The starting design was a 67-residue minibinder directed at an ASCH domain-containing protein from Desulfovibrionaceae.

Target sequence: MKKERPLFMTLKTEHYMPFRSGEKRYEIRPYGARWNEETCRIGRLASVSHGYQKKGRLIRVVTDFKKISGSLLMEADKVAVKAIWGAEALEKEYALTYC

Starting design: NDANFLRGLSEDERESLRRSIREWIRRVRRNGSPDQRRRAFRRMVRRLRAYGGDEFADFLEREVRAQ

Predicted complex (target, then binder):
């Protein structure tokens, strides 16, 4: 039986720290071939890294997954995705991976 | 890609994983038939042990038994 590698997620400091503290329980990525129901399936182990640092890696279990329109995100998440992709970000779909 | 990467976790990282496992157990218990739940628990135990996570597999088994 082949081992499945953990779902790898690299986070910048401002996103990693809330995730490490437990304040943030999900990661938002563009929905698509890399981030979908199969790649983020419930029960898969996830490795959450602080940038490219080797220390501080978090190992979690994917507990839920949601595909959601940018227009339906919580306001704080709308602000975050707009800062990256502009107003058009709200017209995209996002993968929310809980872990 | 260390095959035993669950062995080198700090205590904070270990507690984080235990909490994540408890959340996953709760989700499994809310869904599926008794057979599906048993299969999910067995599969996770195997997965954890495959990465050197015997302590986490033992933890999972204790949490499931303690209901």
């Amino acid at each position: 039986m082949k081992k499945e590698r953990p779902l790898f997620m690299t986070l910048k400091t401002e996103h990693y720290m809330p995730f490490r503290s437990g304040e943030k329980r999900y990661e938002i990525r563009p929905y698509g071939a890399r981030w979908n129901e199969e790649t983020c399936r419930i029960g898969r182990l996830a490795s959450v890294s602080h940038g490219y640092q080797k220390k501080g890696r978090l190992i979690r279990v994917v507990t839920d997954f949601k595909k959601i329109s940018g227009s339906l995100l919580m306001e704080a998440d709308k602000v975050a995705v707009k800062a990256i992709w502009g107003a058009e970000a709200l017209e995209k779909e996002y993968a929310l991976t809980y872990c | 890609n260390d095959a035993n990467f669950l062995r080198g976790l700090s205590e904070d990282e270990r507690e984080s994983l235990r909490r994540s496992i408890r959340e996953w157990i709760r989700r499994v218990r809310r869904n599926g038939s008794p057979d599906q739940r048993r299969r999910a628990f067995r599969r996770m135990v195997r997965r954890l042990r495959a990465y050197g996570g015997d302590e986490f597999a033992d933890f999972l088994e204790r949490e499931v038994r303690a209901q």

All structures and binding outcomes described here were computed, and none was measured.

The binder's first helix lay along the target strand running from L58 to D64. Binder F5, L6, L9 and L17 gathered around target I59, while S20 and R27 hydrogen-bonded to the backbone of target V61 and T63, respectively. From the second helix, M44, R47, A50 and Y51 covered target G43, L45 and the loop around K3. All mutations below were in the binder, and each variant was built on and compared with the reference, the best design up to that point.

## Variant 1: D12E/Y51F

D12E/Y51F came out ahead in the prediction and became the reference. Y51 had rested against target K3 and L45 and hydrogen-bonded to the backbone of E4. Phenylalanine gave up that bond but added contact with target P6, suggesting that this patch suited a fully nonpolar ring. Binder F5 also reached target L45 and S47. Position 12, in the first helix, only grazed target R20 before and after.

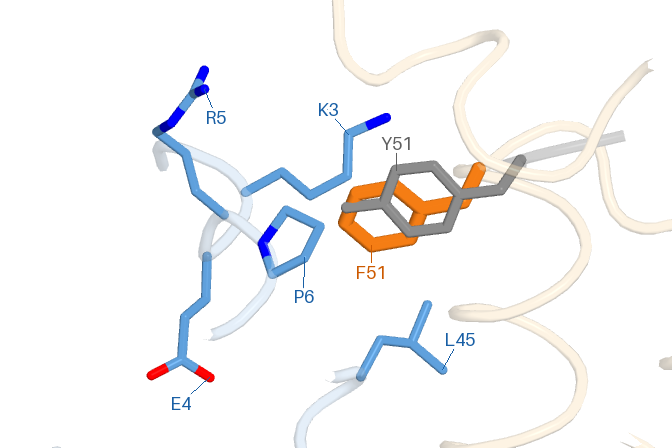
Y51F beside target K3, E4, P6 and L45, with the old side chain in gray, the new one in orange and target residues in blue, as in all close-ups. Only one of the repeated predictions is pictured each time, with dashes for its possible hydrogen bonds; the text follows the consensus of the predictions, so the two can differ.

## Variant 2: L9E/L48S

With L9E/L48S, predicted binding was much weaker. L9, in the N-terminal loop, had leaned on target I59, which glutamate hardly reached, and serine lost L48's light contact with target L45. Binder F5 also lost several contacts. Placing polar groups beside two hydrophobic target residues probably loosened the interface.

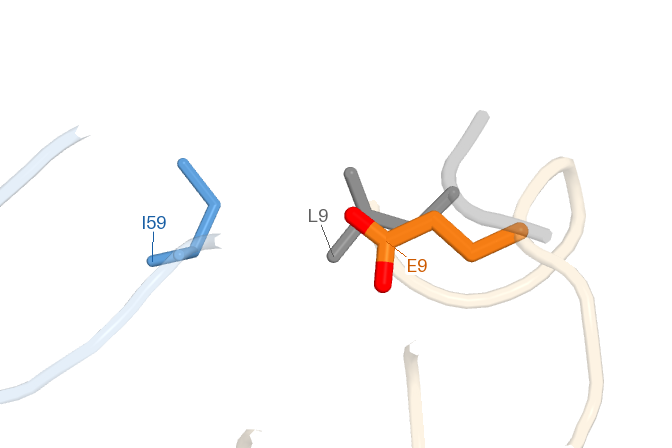
L9E near target I59, with the old binder superposed on the new pose.

## Variant 3: L17K/S20D

L17K/S20D was far inferior by the score, and no reliable binding pose emerged. In the reference, L17 lay against target I59 and R60, and S20 bonded to the backbone of target V61. Burying charges at these central positions would plausibly be costly, although either mutation could have been responsible.

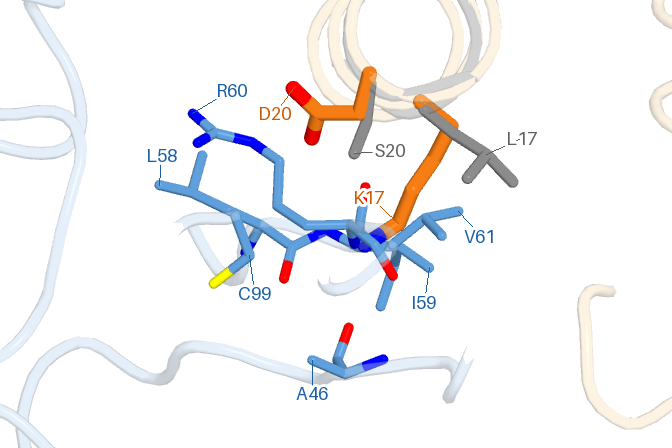
L17K/S20D near target I59, R60 and V61, with the variant superposed on the earlier pose.

## Variant 4: F51M/R62E

The F51M/R62E variant underperformed badly in silico. Methionine still met target P6 and L45 but lost K3, and the backbone hydrogen bond from binder A50 to target K3 disappeared. A flexible chain may have supported this loop less well than a flat ring. Position 62, in the third helix, had no lasting target contact, though its charge reversal could have affected the binder itself.

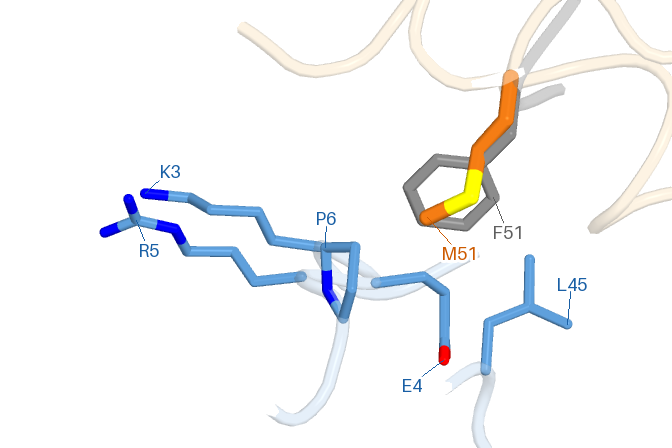
F51M beside target K3, P6 and L45.

## Variant 5: S16Y/L48V

S16Y/L48V was predicted to be harmful. Tyrosine replaced the hydrogen bond from S16 to target R60 with one to the backbone of target R20, and lay against both arginines. Valine no longer reached target L45. The ring's added contacts thus brought no net benefit, perhaps because the serine bond or the longer leucine was worth more.

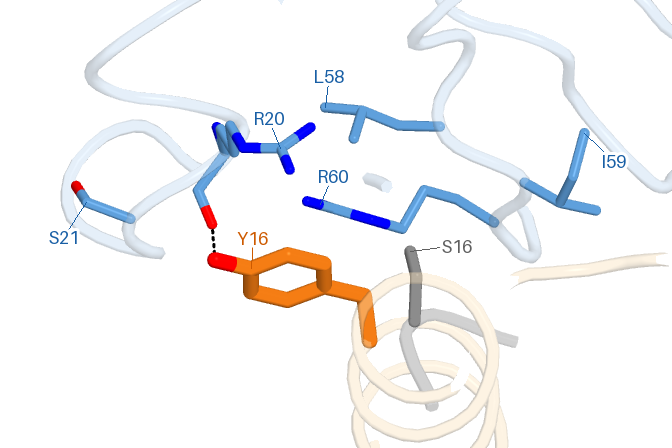
S16Y beside target R20 and R60.

## Variant 6: L9A/L17V

Shortening two leucines with L9A/L17V left the design far behind in the prediction. Alanine lost target I59, valine only brushed I59 and R60, and the backbone hydrogen bond between binder position 17 and target I59 was gone. The pose also shifted. Both residues remained nonpolar, so this patch appeared to need reach as well as hydrophobicity.

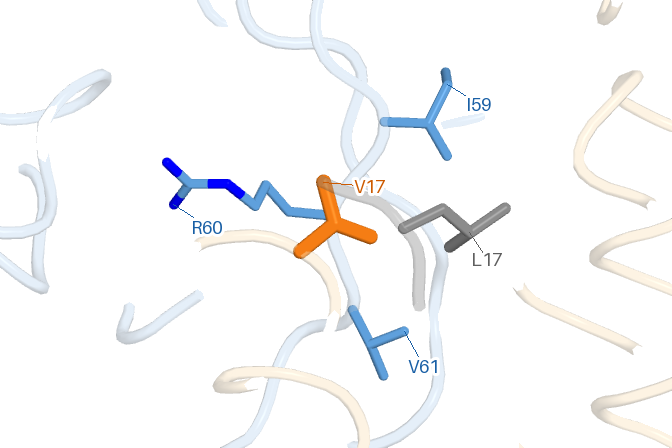
L17V beside target I59 and R60.

## Variant 7: E13W/E23Q

Predicted binding was weaker for E13W/E23Q. Tryptophan spread across target R20, G56, R57 and L58 and bonded to the R57 backbone, replacing E13's salt bridge with that arginine. Glutamine largely lost E23's contact with target T63. The larger footprint did not pay off, and the contacts did not settle which mutation was responsible.

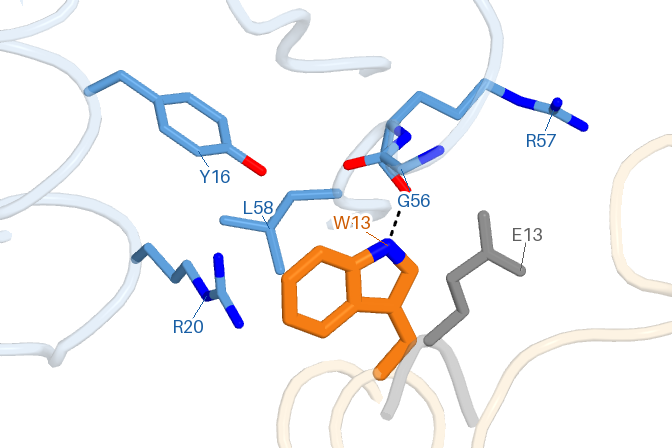
E13W beside target R20, G56, R57 and L58.

## Variant 8: E13V/W24F

E13V/W24F outperformed the reference in silico and replaced it. In the reference, W24 of the first helix touched only target V61, whereas phenylalanine also reached I42 and G43. The smaller ring probably fitted more closely over the glycine, and binder S20 and M44 gained contact with target V61 too. Valine gave up the salt bridge to target R57 and only skimmed R57 and I59.

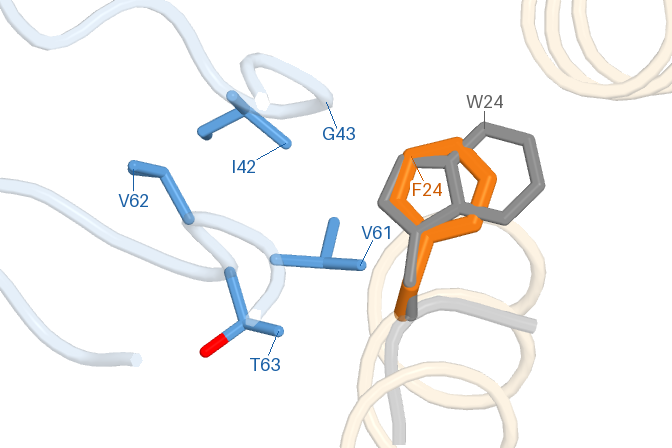
W24F beside target I42, G43 and V61.

## Variant 9: V13E/M44Q

V13E/M44Q was predicted to be harmless but no better, so the reference stayed. Glutamate restored the salt bridge with target R57. In the second helix, glutamine traded M44's contact with target V61 for a hydrogen bond to the G43 backbone. Unless the two effects cancelled, the bridge mattered little, pointing to W24F as the likelier source of the preceding gain.

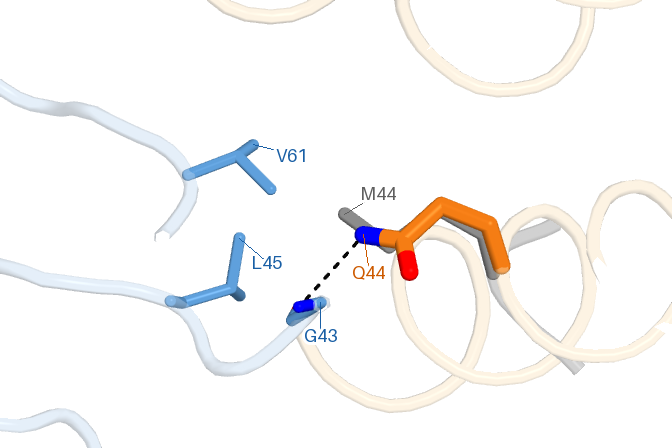
M44Q beside target G43 and V61.

## Variant 10: R43A/M44Q

R43A/M44Q came out level in the prediction and was not retained. Binder position 43 made no stable target contact as either residue. Q44 again bonded to the backbone of target G43 and lost V61, suggesting that a polar bond could roughly replace methionine's hydrophobic contact here.

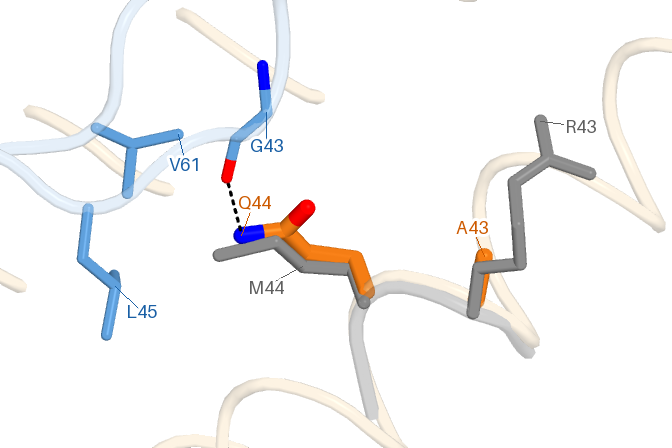
R43A/M44Q with target G43, L45 and V61.

## Variant 11: V13S/L17V

By the score, V13S/L17V was inferior. Valine at position 17 kept target I59 but lost R60, while serine at 13 retained only a faint contact with target R57. Both variants carrying L17V had now fallen behind, consistent with leucine being needed to span the two target residues, although the mutation was never tested alone.

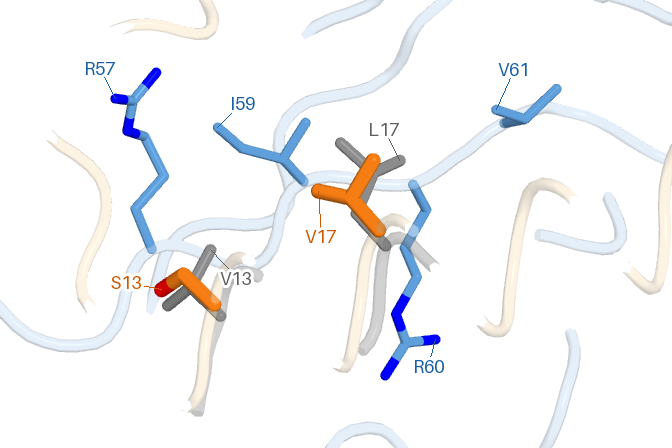
V13S/L17V beside target R57, I59 and R60.

## Variant 12: S20A/R27E

S20A/R27E was predicted to be very harmful, and the binder could not be placed with confidence. Alanine lacked the hydroxyl available to S20 for bonding to the target V61 backbone. R27 had contacted target I42, bonded to the T63 backbone and formed a salt bridge with D64, which glutamate would be expected to repel. Two polar anchors were probably lost together.

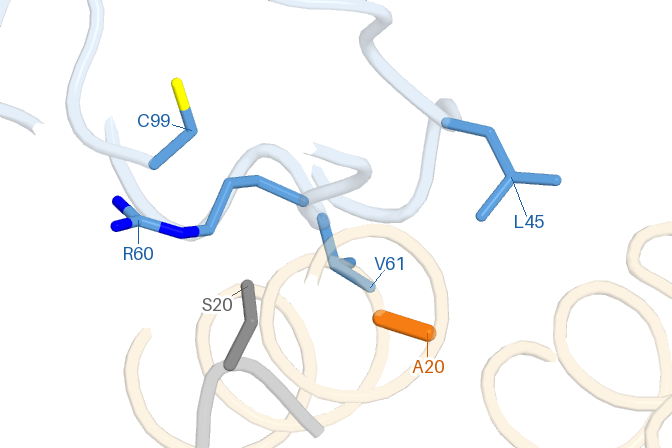
S20A near target R60 and V61, with the variant superposed on the earlier pose.

## Variant 13: E12D/R30Y

Predicted binding was essentially unchanged by E12D/R30Y, and the reference was kept. Both acids at position 12 formed a salt bridge with target R20, and neither residue at position 30 engaged the target steadily. This apparent indifference to acid length suggested that Y51F had contributed more than D12E to the first variant.

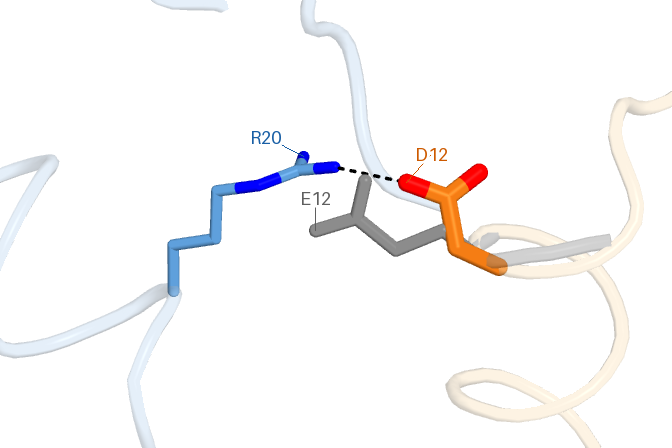
E12D beside target R20.

## Variant 14: R30L/F51Y

The R30L/F51Y variant came out behind in the prediction. Tyrosine recovered the hydrogen bond to the target E4 backbone and kept P6 and L45, but lost K3. Binder R27 also lost target I42. Position 30 remained off the interface, so the result most simply supported phenylalanine at 51, despite the extra bond that tyrosine offered.

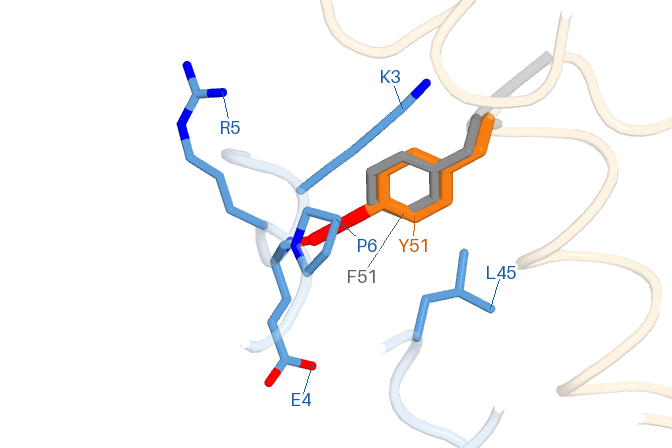
F51Y beside target K3, E4, P6 and L45.

## Variant 15: S20L/L48F

In silico, S20L/L48F underperformed severely and gave no dependable pose. Leucine put a bulky group with no hydroxyl where S20 had approached the target V61 backbone. Phenylalanine enlarged a residue that had only grazed target L45. Crowding at either site was plausible, but could not be confirmed without a pose.

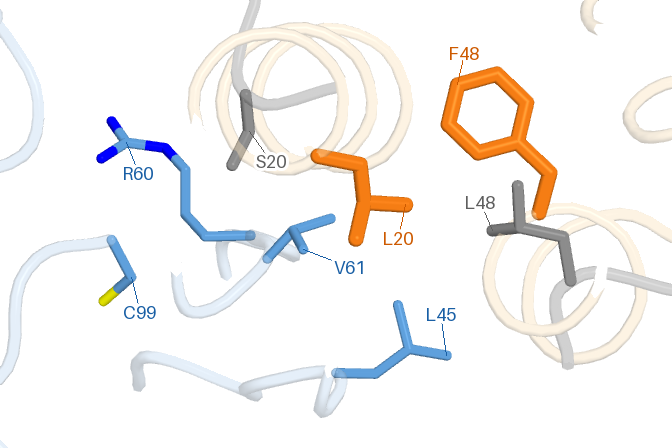
S20L/L48F with target L45, R60 and V61, the variant superposed on the earlier pose.

## Variant 16: S20K/M44F

S20K/M44F gave much weaker predicted binding. Lysine lost the bond to target V61 and reached the C99 backbone instead, bringing its positive charge close to target R25 and R60. Phenylalanine at 44 exchanged target G43 for L45 while keeping V61. Repulsion may have contributed, but the feature shared by all the replacements of S20 was loss of the small hydroxyl side chain.

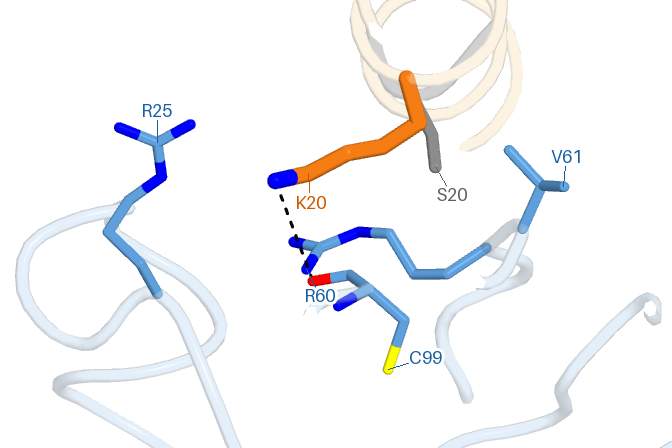
S20K among target R25, R60, V61 and C99.

## Variant 17: R27F/A50E

R27F/A50E fell far behind in the prediction. Phenylalanine preserved contact with target I42 but lost both the T63 backbone bond and the D64 salt bridge, suggesting that arginine's charged tip mattered more than its bulk. Glutamate at 50 lay against target K3 without forming a salt bridge, and A50's backbone bond to that residue was lost.

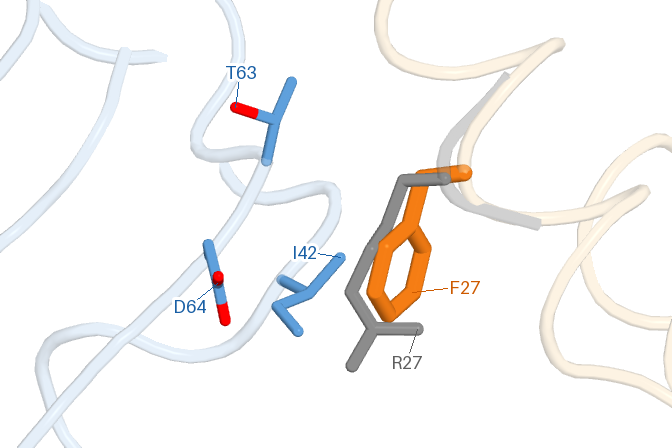
R27F beside target I42, T63 and D64.

## The final design and the target's preferences

The best design was variant 8, which carried D12E/E13V/W24F/Y51F. It was far superior to the starting design by the score, and its interface was predicted with confidence.

Final design: NDANFLRGLSEEVRESLRRSIREFIRRVRRNGSPDQRRRAFRRMVRRLRAFGGDEFADFLEREVRAQ

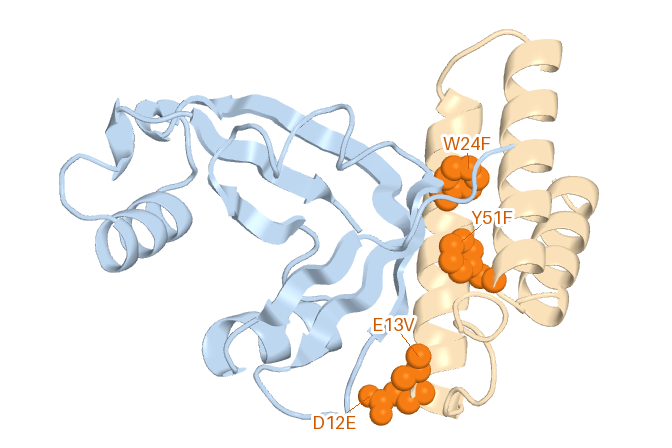
The final complex, with the target in pale blue, the binder in pale orange and the side chains differing from the start as orange spheres.

Because mutations came in pairs, preferences at single positions remained inferences. The predictions favored hydrophobic cover of target I59, with leucines at binder positions 9 and 17 supported by F5 and L6. They also favored phenylalanine at 24, over target I42, G43 and V61, and at 51, over target K3, P6 and L45. The main polar anchors appeared to be a small serine at 20, bonding to the target V61 backbone, and an arginine at 27, engaging target T63 and D64.

Binder position 12 tolerated either acid, 13 valine or glutamate, and 44 methionine or glutamine. The predictions argued against shortening or charging the leucines around target I59, replacing S20 or R27, and adding large rings at 13 or 16 simply to enlarge the interface. Every variant that changed L48 or lost A50's backbone bond to target K3 also fell behind, so both were best preserved.